# Mutating a nanobody against an SMI1/KNR4 family protein

The target, an SMI1/KNR4 family protein from Chryseobacterium sp. KBW03: MGVQPDMIKAKEKELSIQLTDELSIFFQNISKLILEGVEINFTELADETIQKKQYLTLGEFWLYGDGDQLLYNLENHHIYIFAHENQPPKAIKVANSFTDFIEKKLVTYLKEYE

The starting binder, a 122-residue nanobody (VHH): QVQLQESGGGLVQAGGSLRLSCAASGTTYGIDSMGWYRQAPGKEREFVATITSIDIIIYADSVKGRFTISRDNAKNTVYLQMNSLKPEDTAVYYCAVRRRLSLSPRDFSIYWGQGTQVTVSS

The two are predicted to dock like this:
Amino acid sequence: MGVQPDMIKAKEKELSIQLTDELSIFFQNISKLILEGVEINFTELADETIQKKQYLTLGEFWLYGDGDQLLYNLENHHIYIFAHENQPPKAIKVANSFTDFIEKKLVTYLKEYE
Amino acid sequence: QVQLQESGGGLVQAGGSLRLSCAASGTTYGIDSMGWYRQAPGKEREFVATITSIDIIIYADSVKGRFTISRDNAKNTVYLQMNSLKPEDTAVYYCAVRRRLSLSPRDFSIYWGQGTQVTVSS
């Protein structure tokens, strides 16, 4: 189930941000995704500042760590994880766009279940 | 239910290279990541590198730029190319496989290899 446009506007107002088209379109199609150890949930979106850079917290990444944060950089629109297992913990870039991240995940998922 | 076969350890001079391999067999569906940990005498096991099912790669800071992890999905095999080796890299290296047990991503098991010794002499 997707998120209605007025709910997207309400979230943007709550966080004082504007979602990119790729995120807005995604959430209008699906409000919560749990796939292959990746969790993304509209209701849990939050802004986060890490090392003076602003991110949108999309959800959790369970493929390796213990629920590391999945991050969307609001300036360059890249996807990161906040790797708590590193010393020190840091944001690690994992995709050049949200669409690439989702498509690579879905393709890998489909190939695993062939 | 996952069996791991490690190879490639040994003795090497500082500055040298080694390539570790780990092949997974048995119940190999649902593998979320394959990677390497190491344990030096008197120390806790520490993370080295992992590669996930969606080809996201993570390295410990101490090995970044010197070690390269890769995988061959057809063989369910992960490799660790270790270059510019230092005496502090001396450790038993363990292959680790994370496998999902249900649709819940929080329901997983970690499978460990027996370990392979890497010794870097000065």

The site centres on a target loop running through Trp62, Leu63, Tyr64, Gly65 and Asp66. Around it lie hydrophobic residues (Phe61, Ile81, Ile92, Val94), an acidic stretch containing Glu36 and Glu39, and a helical surface from Phe101 to Glu112. Numbering is sequential along each chain and follows no antibody scheme.

All structures and binding effects here come from computed models of the complex, not from measurements. Each mutant is built from, and compared with, the best design so far, called the incumbent.

## T50N

Problem: What happens when Thr50, in the binder's CDR2, becomes asparagine?

Solution: The modelled interface deteriorates, so the starting design stays. Thr50 rests against the target's Tyr64, while the mutant cannot be placed reliably. Asparagine is more polar and lacks threonine's methyl group, which may make it a poorer neighbour for the ring.

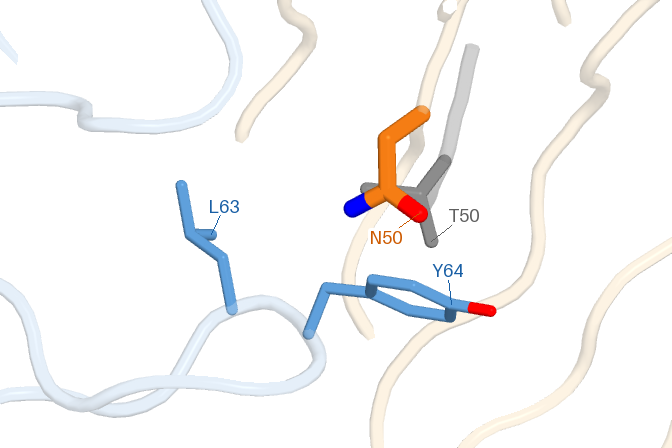
T50N beside the target's Leu63 and Tyr64, with the old side chain gray, the new one orange and target residues blue. Throughout, dashed lines are the polar contacts of just the one model drawn; the discussion ignores those that don't recur across predictions.

## I54V

Problem: How does the binder respond to valine in place of CDR2's Ile54?

Solution: It is predicted to bind more weakly, and isoleucine is retained. Ile54 touches the target's Leu63, Lys105 and Thr108, bridging loop and helix. The mutant has no dependable pose, but valine, one carbon smaller, plausibly fills that space less well.

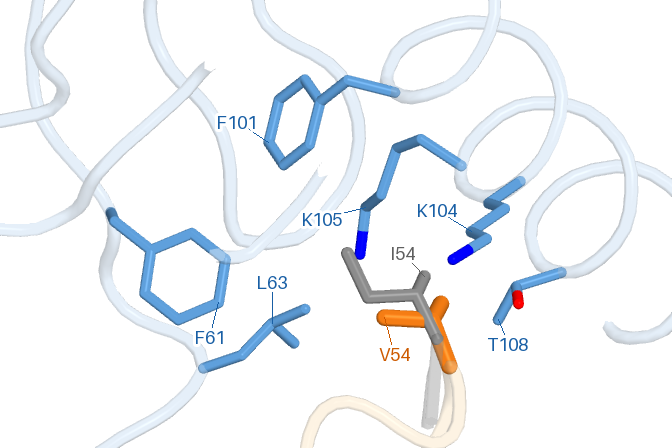
I54V among the target's Leu63, Phe101, Lys105 and Thr108.

## D32L and P105N

Problem: What follows from changing the binder's Asp32 (CDR1) to leucine and Pro105 (CDR3) to asparagine?

Solution: The modelled interface improves, and this double mutant becomes the incumbent. Asp32 held a negative charge near the target's Glu36. Leucine removes that likely repulsion and lies against both Glu36 and Leu63.

Asn105 keeps proline's contacts with the target's Gly37, Glu39 and Trp62, loses Ile34, and adds hydrogen bonds to Glu39 and the backbone of Leu35 and Gly37. Proline has no donor for such bonds.

Elsewhere, the binder's Arg98 gives up the target's Tyr64 and its bonds to the Trp62 and Leu63 backbone, gaining contact with Gly65 and a salt bridge to Asp66. The binder's Phe108 also reaches Asp66. Since the mutations arrive together, neither can take sole credit.

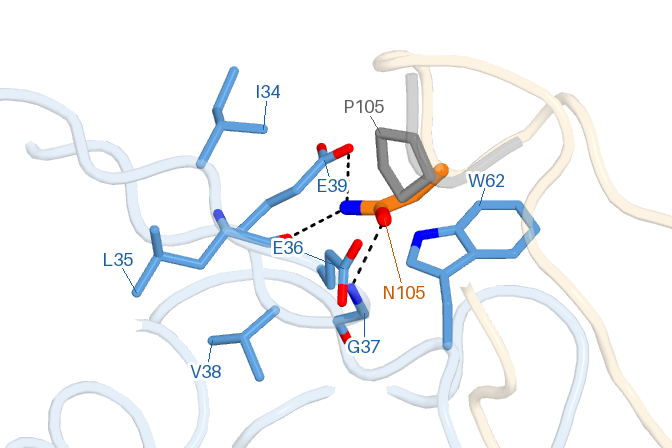
P105N with the target's Leu35, Gly37, Glu39 and Trp62.

## L32N

Problem: What does asparagine do at the binder's CDR1 position 32?

Solution: The predicted effect is strongly negative, so leucine stays. Asn32 still touches the target's Leu63 but loses Glu36, and the binder's Asn105 loses its bond to the target's Leu35 backbone. Asparagine is also uncharged, which suggests that leucine's hydrophobic surface matters beyond the removal of a charge.

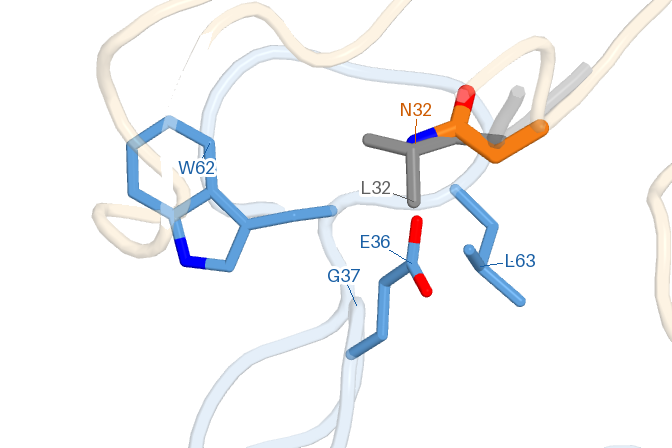
L32N near the target's Glu36 and Leu63.

## R98H

Problem: How does histidine compare with Arg98 in the binder's CDR3?

Solution: The modelled interface deteriorates sharply, and the incumbent stands. Arg98 hydrogen-bonds to the target's Gly65 backbone and pairs with Asp66, whereas the mutant finds no convincing placement. Histidine, shorter and mostly neutral, probably cannot do both jobs.

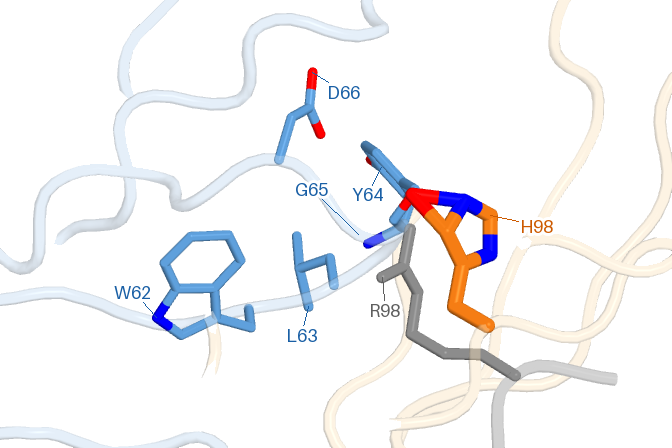
R98H along the target loop from Trp62 to Asp66.

## I58F

Problem: What if the binder's Ile58, in CDR2, becomes phenylalanine?

Solution: This mutant is predicted to bind more tightly, and I58F is carried forward. Isoleucine touched the target's Tyr64 and Ile92. Phenylalanine keeps both and extends to Phe61, Ile81 and Val94. The broad ring appears to cover this hydrophobic patch more completely, with aromatic neighbours to lean on.

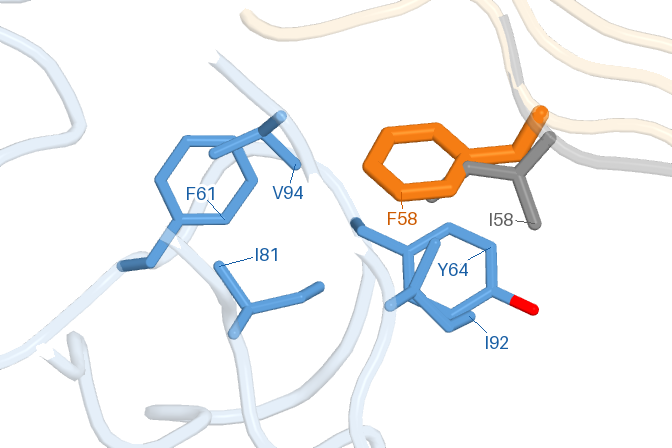
I58F against the target's Phe61, Tyr64, Ile81, Ile92 and Val94.

## L32Y

Problem: How does tyrosine fare in place of the binder's Leu32, in CDR1?

Solution: Predicted binding is much weaker, so Leu32 remains. Leucine sits against the target's Glu36 and Leu63, and no trustworthy complex emerges with tyrosine. Its long, rigid side chain may be too large for the space.

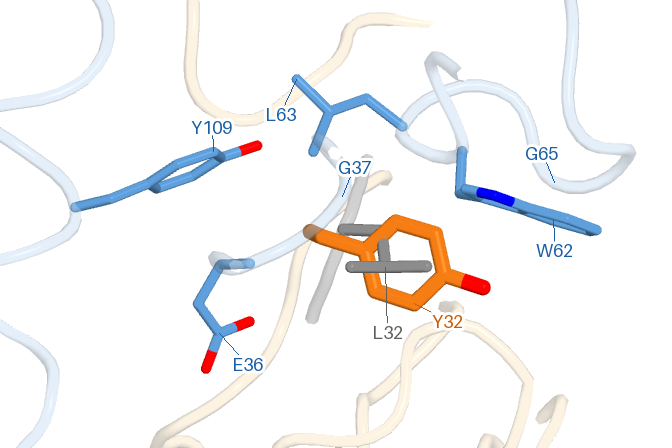
L32Y near the target's Glu36, Leu63 and Tyr109.

## R100L

Problem: What comes of exchanging Arg100, in the binder's CDR3, for leucine?

Solution: The predicted effect is positive, and R100L joins the incumbent. In the starting design Arg100 formed salt bridges with the target's Glu36 and Glu112, but by now it merely rests against Glu36, as leucine also does. The binder's Ile54 gains contact with the target's Phe101, while Asn105 loses its bond to the target's Leu35 backbone.

These contacts do not clearly explain the gain. Perhaps a compact side chain is easier to accommodate than a flexible arginine whose charge is unpaired.

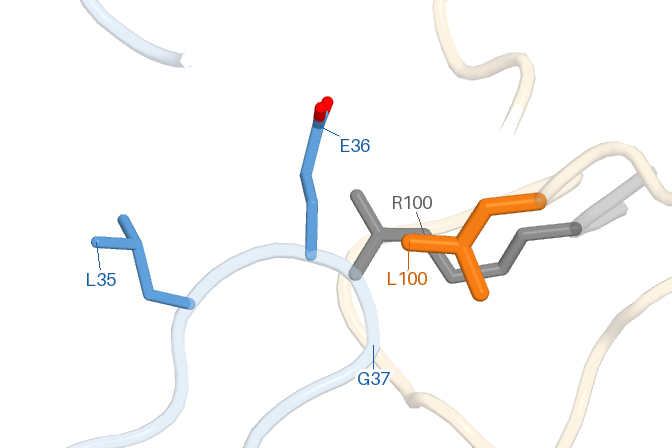
R100L beside the target's Leu35, Glu36 and Gly37.

## S33G and F108G

Problem: What happens with glycine at both Ser33 (CDR1) and Phe108 (CDR3) of the binder?

Solution: The modelled interface deteriorates greatly, and neither mutation is kept. Ser33 hydrogen-bonds to the target's Leu63 backbone, and Phe108 lies against its Trp62 and Asp66. The mutant's placement is uncertain. Glycine removes both side chains and may loosen the loops, but the two effects cannot be separated.

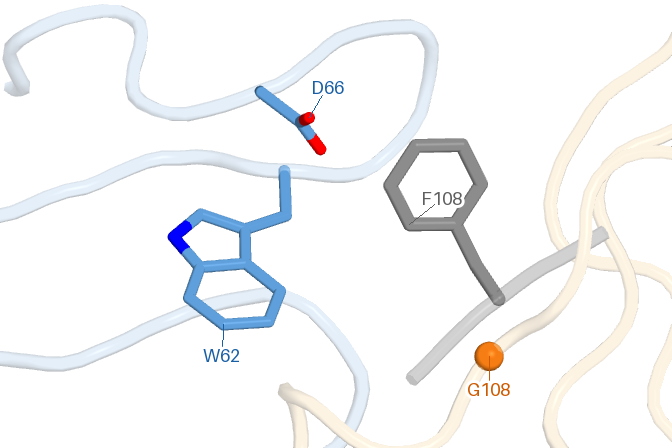
F108G with the target's Trp62 and Asp66.

## S53R

Problem: What is the effect of arginine at the binder's Ser53, in CDR2?

Solution: The mutant is predicted to bind far more weakly and is set aside. Serine only grazes the target's Leu63, Lys105 and Thr108. Arginine forms a salt bridge with Glu36 and contacts Leu63 and Tyr109, and the binder's Ile54, Ile56 and Arg98 pick up contacts too.

However, the binder's Gly30 loses its backbone hydrogen bond to the target's Glu112, and Ile54 leaves the target's Phe101 and Lys104. Making room for arginine may disturb the fit along the helix by more than a salt bridge repays.

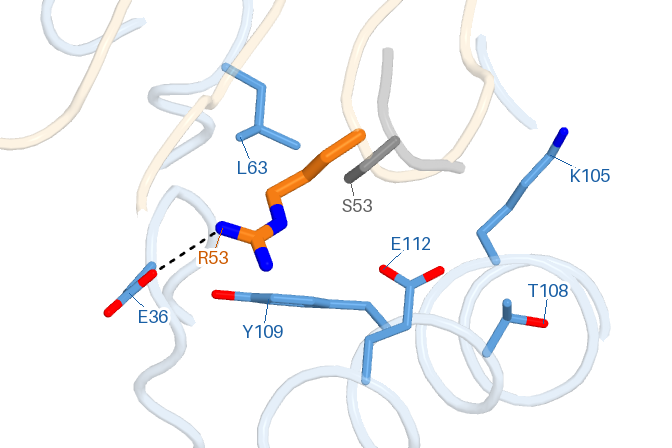
S53R among the target's Glu36, Leu63, Tyr109 and Glu112.

## T52Q and L100S

Problem: How does the binder do with glutamine for Thr52 (CDR2) and serine for Leu100 (CDR3)?

Solution: A large negative effect is predicted, leaving the incumbent in place. Thr52 touches the target's Leu63 and Leu100 its Glu36, while the mutant has no reliable binding geometry. Glutamine could crowd the loop, serine could leave a gap, or both.

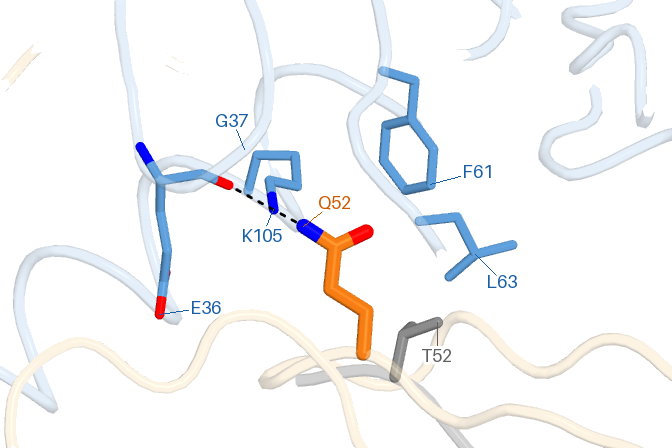
T52Q near the target's Phe61, Leu63 and Lys105.

## N105Y and R106N

Problem: What if the binder's CDR3 neighbours Asn105 and Arg106 become tyrosine and asparagine?

Solution: The modelled interface deteriorates severely, and both mutations are dropped. Both incumbent residues touch the target's Trp62, and Asn105 bonds to its Gly37 backbone. The mutant cannot be positioned with confidence. Tyrosine may be too bulky for that backbone bond, though losing arginine could matter as much.

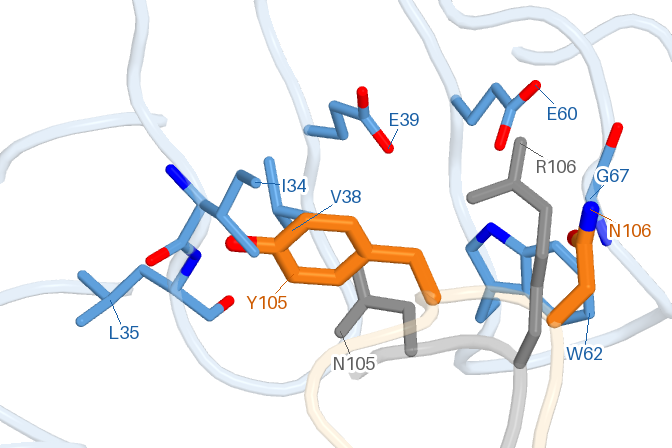
N105Y and R106N laid onto the incumbent's pose, near the target's Glu39, Glu60 and Trp62.

## N105D and R106L

Problem: What about aspartate and leucine at the same two binder positions?

Solution: Much weaker binding is predicted, so the incumbent holds. No credible pose replaces the contacts with the target's Gly37 and Trp62. Aspartate lacks asparagine's side-chain donor, and together the mutations make CDR3 more negative near the target's Glu39 and Glu60. Either could contribute.

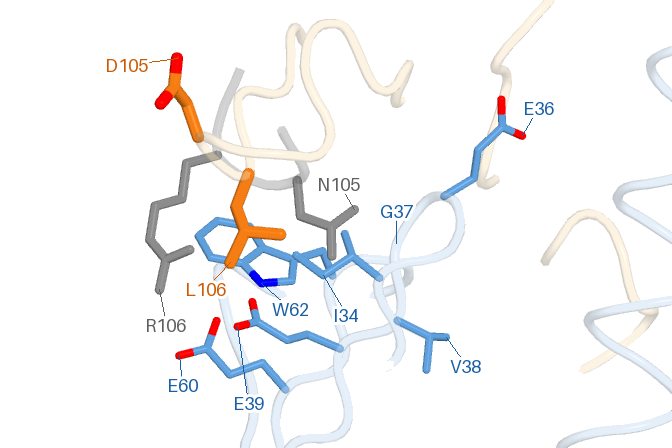
N105D and R106L overlaid on the incumbent's pose, with the target's Gly37, Glu39, Glu60 and Trp62.

## R98Y

Problem: How does tyrosine perform at the binder's CDR3 position 98?

Solution: The predicted effect is heavily negative, and arginine stays. In this incumbent, Arg98 touches the target's Leu63, bonds to the Tyr64 backbone and forms a salt bridge with Asp66. Tyrosine, like histidine, leaves the pose unresolved, suggesting that arginine's reach and charge both count.

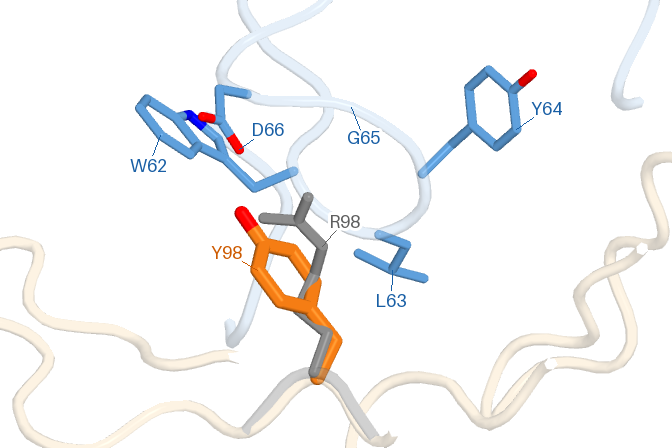
R98Y placed on the incumbent's pose, beside the target's Leu63, Tyr64 and Asp66.

## Y29R and L32F

Problem: What results when the binder's CDR1 takes arginine for Tyr29 and phenylalanine for Leu32?

Solution: The modelled interface deteriorates markedly, and the pair is discarded. Tyr29 lies against the target's Glu112, and Leu32 against its Glu36 and Leu63. The mutant's contacts cannot be read reliably. A ring at position 32 may again be too big, but Y29R's share is unknown.

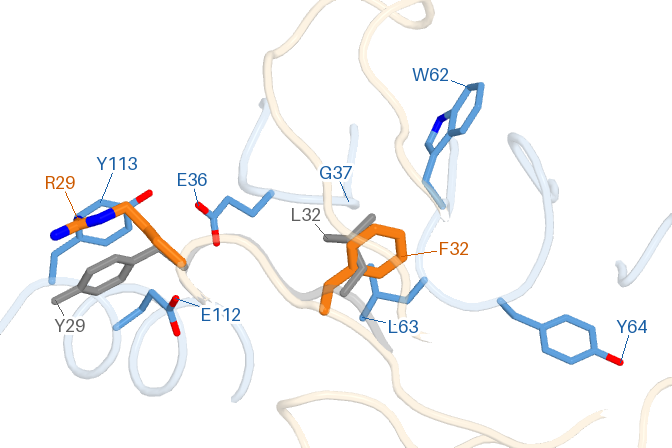
Y29R and L32F laid onto the incumbent's pose, with the target's Glu36, Leu63 and Glu112.

## R106G and F108S

Problem: What do glycine for Arg106 and serine for Phe108 do in the binder's CDR3?

Solution: The mutant is expected to bind far more weakly and is not adopted. Both original side chains rest on the target's Trp62, and without them the model settles on no firm pose. Such small replacements would probably leave the tryptophan uncovered.

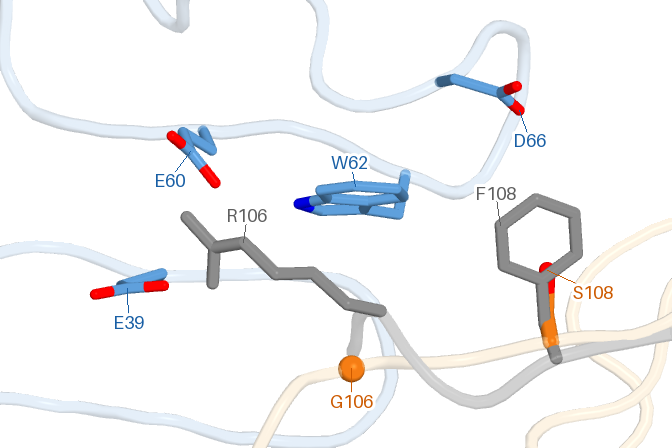
R106G and F108S overlaid on the incumbent's pose, near the target's Trp62 and Asp66.

## R106S

Problem: What happens when the binder's Arg106 alone changes, to serine?

Solution: The predicted effect is strongly negative, so Arg106 is kept. Arginine leans on the target's Trp62, while the serine mutant has no well-defined placement. Its long side chain may shield the ring, and its charge may suit the target's nearby Glu39 and Glu60, its salt-bridge partners in the starting design. Losing it could be enough to explain the three double mutants involving this position.

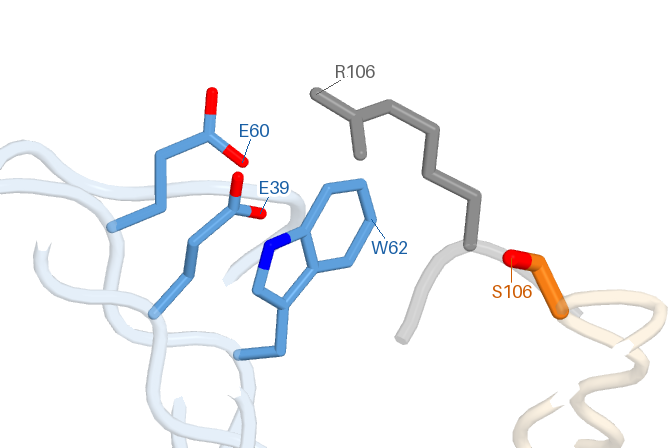
R106S placed on the incumbent's pose, with the target's Glu39, Glu60 and Trp62.

## F58I

Problem: How does the binder fare if Phe58, in CDR2, returns to isoleucine?

Solution: The modelled interface deteriorates steeply, and phenylalanine stays. Its ring spans the target's Phe61, Tyr64, Ile81, Ile92 and Val94, and the reverted mutant yields no dependable complex. The direction agrees with I58F, though the contacts do not explain why the loss is so large when earlier designs accommodated isoleucine.

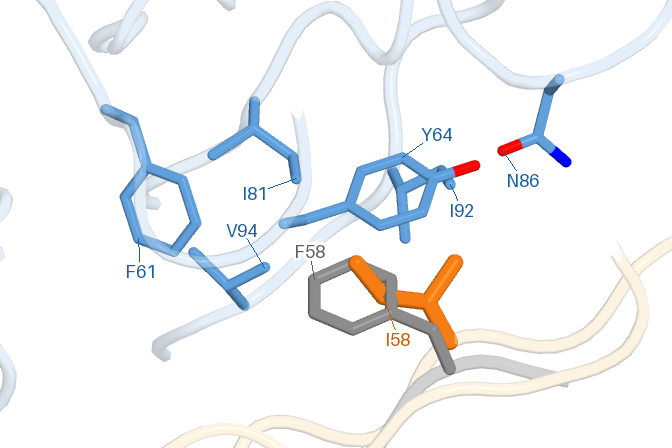
F58I among the target's Phe61, Tyr64, Ile81, Ile92 and Val94.

## The final design

The best design carries D32L, I58F, R100L and P105N. Its interface is modelled with confidence, and it is predicted to bind much more tightly than the starting nanobody.

Final sequence: QVQLQESGGGLVQAGGSLRLSCAASGTTYGILSMGWYRQAPGKEREFVATITSIDIIFYADSVKGRFTISRDNAKNTVYLQMNSLKPEDTAVYYCAVRRLLSLSNRDFSIYWGQGTQVTVSS

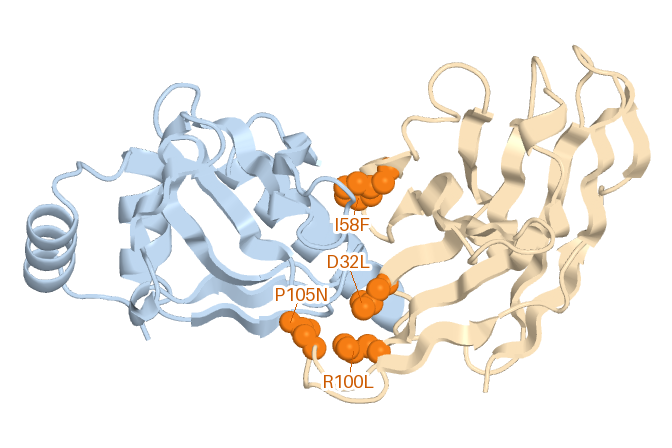
The whole final complex, with the target pale blue, the binder pale orange and side chains that differ from the start as orange spheres.

## What this target wants from a binder

The predictions favor hydrophobic side chains of well-matched size around the target's central loop. On the binder, that means phenylalanine at 58 for the patch beside the target's Tyr64, isoleucine at 54 between its Leu63 and the helix, and leucines at 32 and 100 against its Glu36. At binder position 50, threonine is preferred to asparagine.

In CDR3, they favor arginine at 98 to reach the target's Asp66 and loop backbone, and arginine at 106 against its Trp62. The binder's Ser33 and Asn105 bond to target backbone and its Phe108 helps cover Trp62, although these three were changed only in double mutants.

The models argue against asparagine or a bulky ring at binder position 32, arginine at 53, rings at 98, and smaller side chains at 54, 58 or 106. They also caution against judging by charge alone: near the target's acidic Glu36, leucine is favored over arginine at 100, and a new salt bridge from position 53 comes with much weaker predicted binding.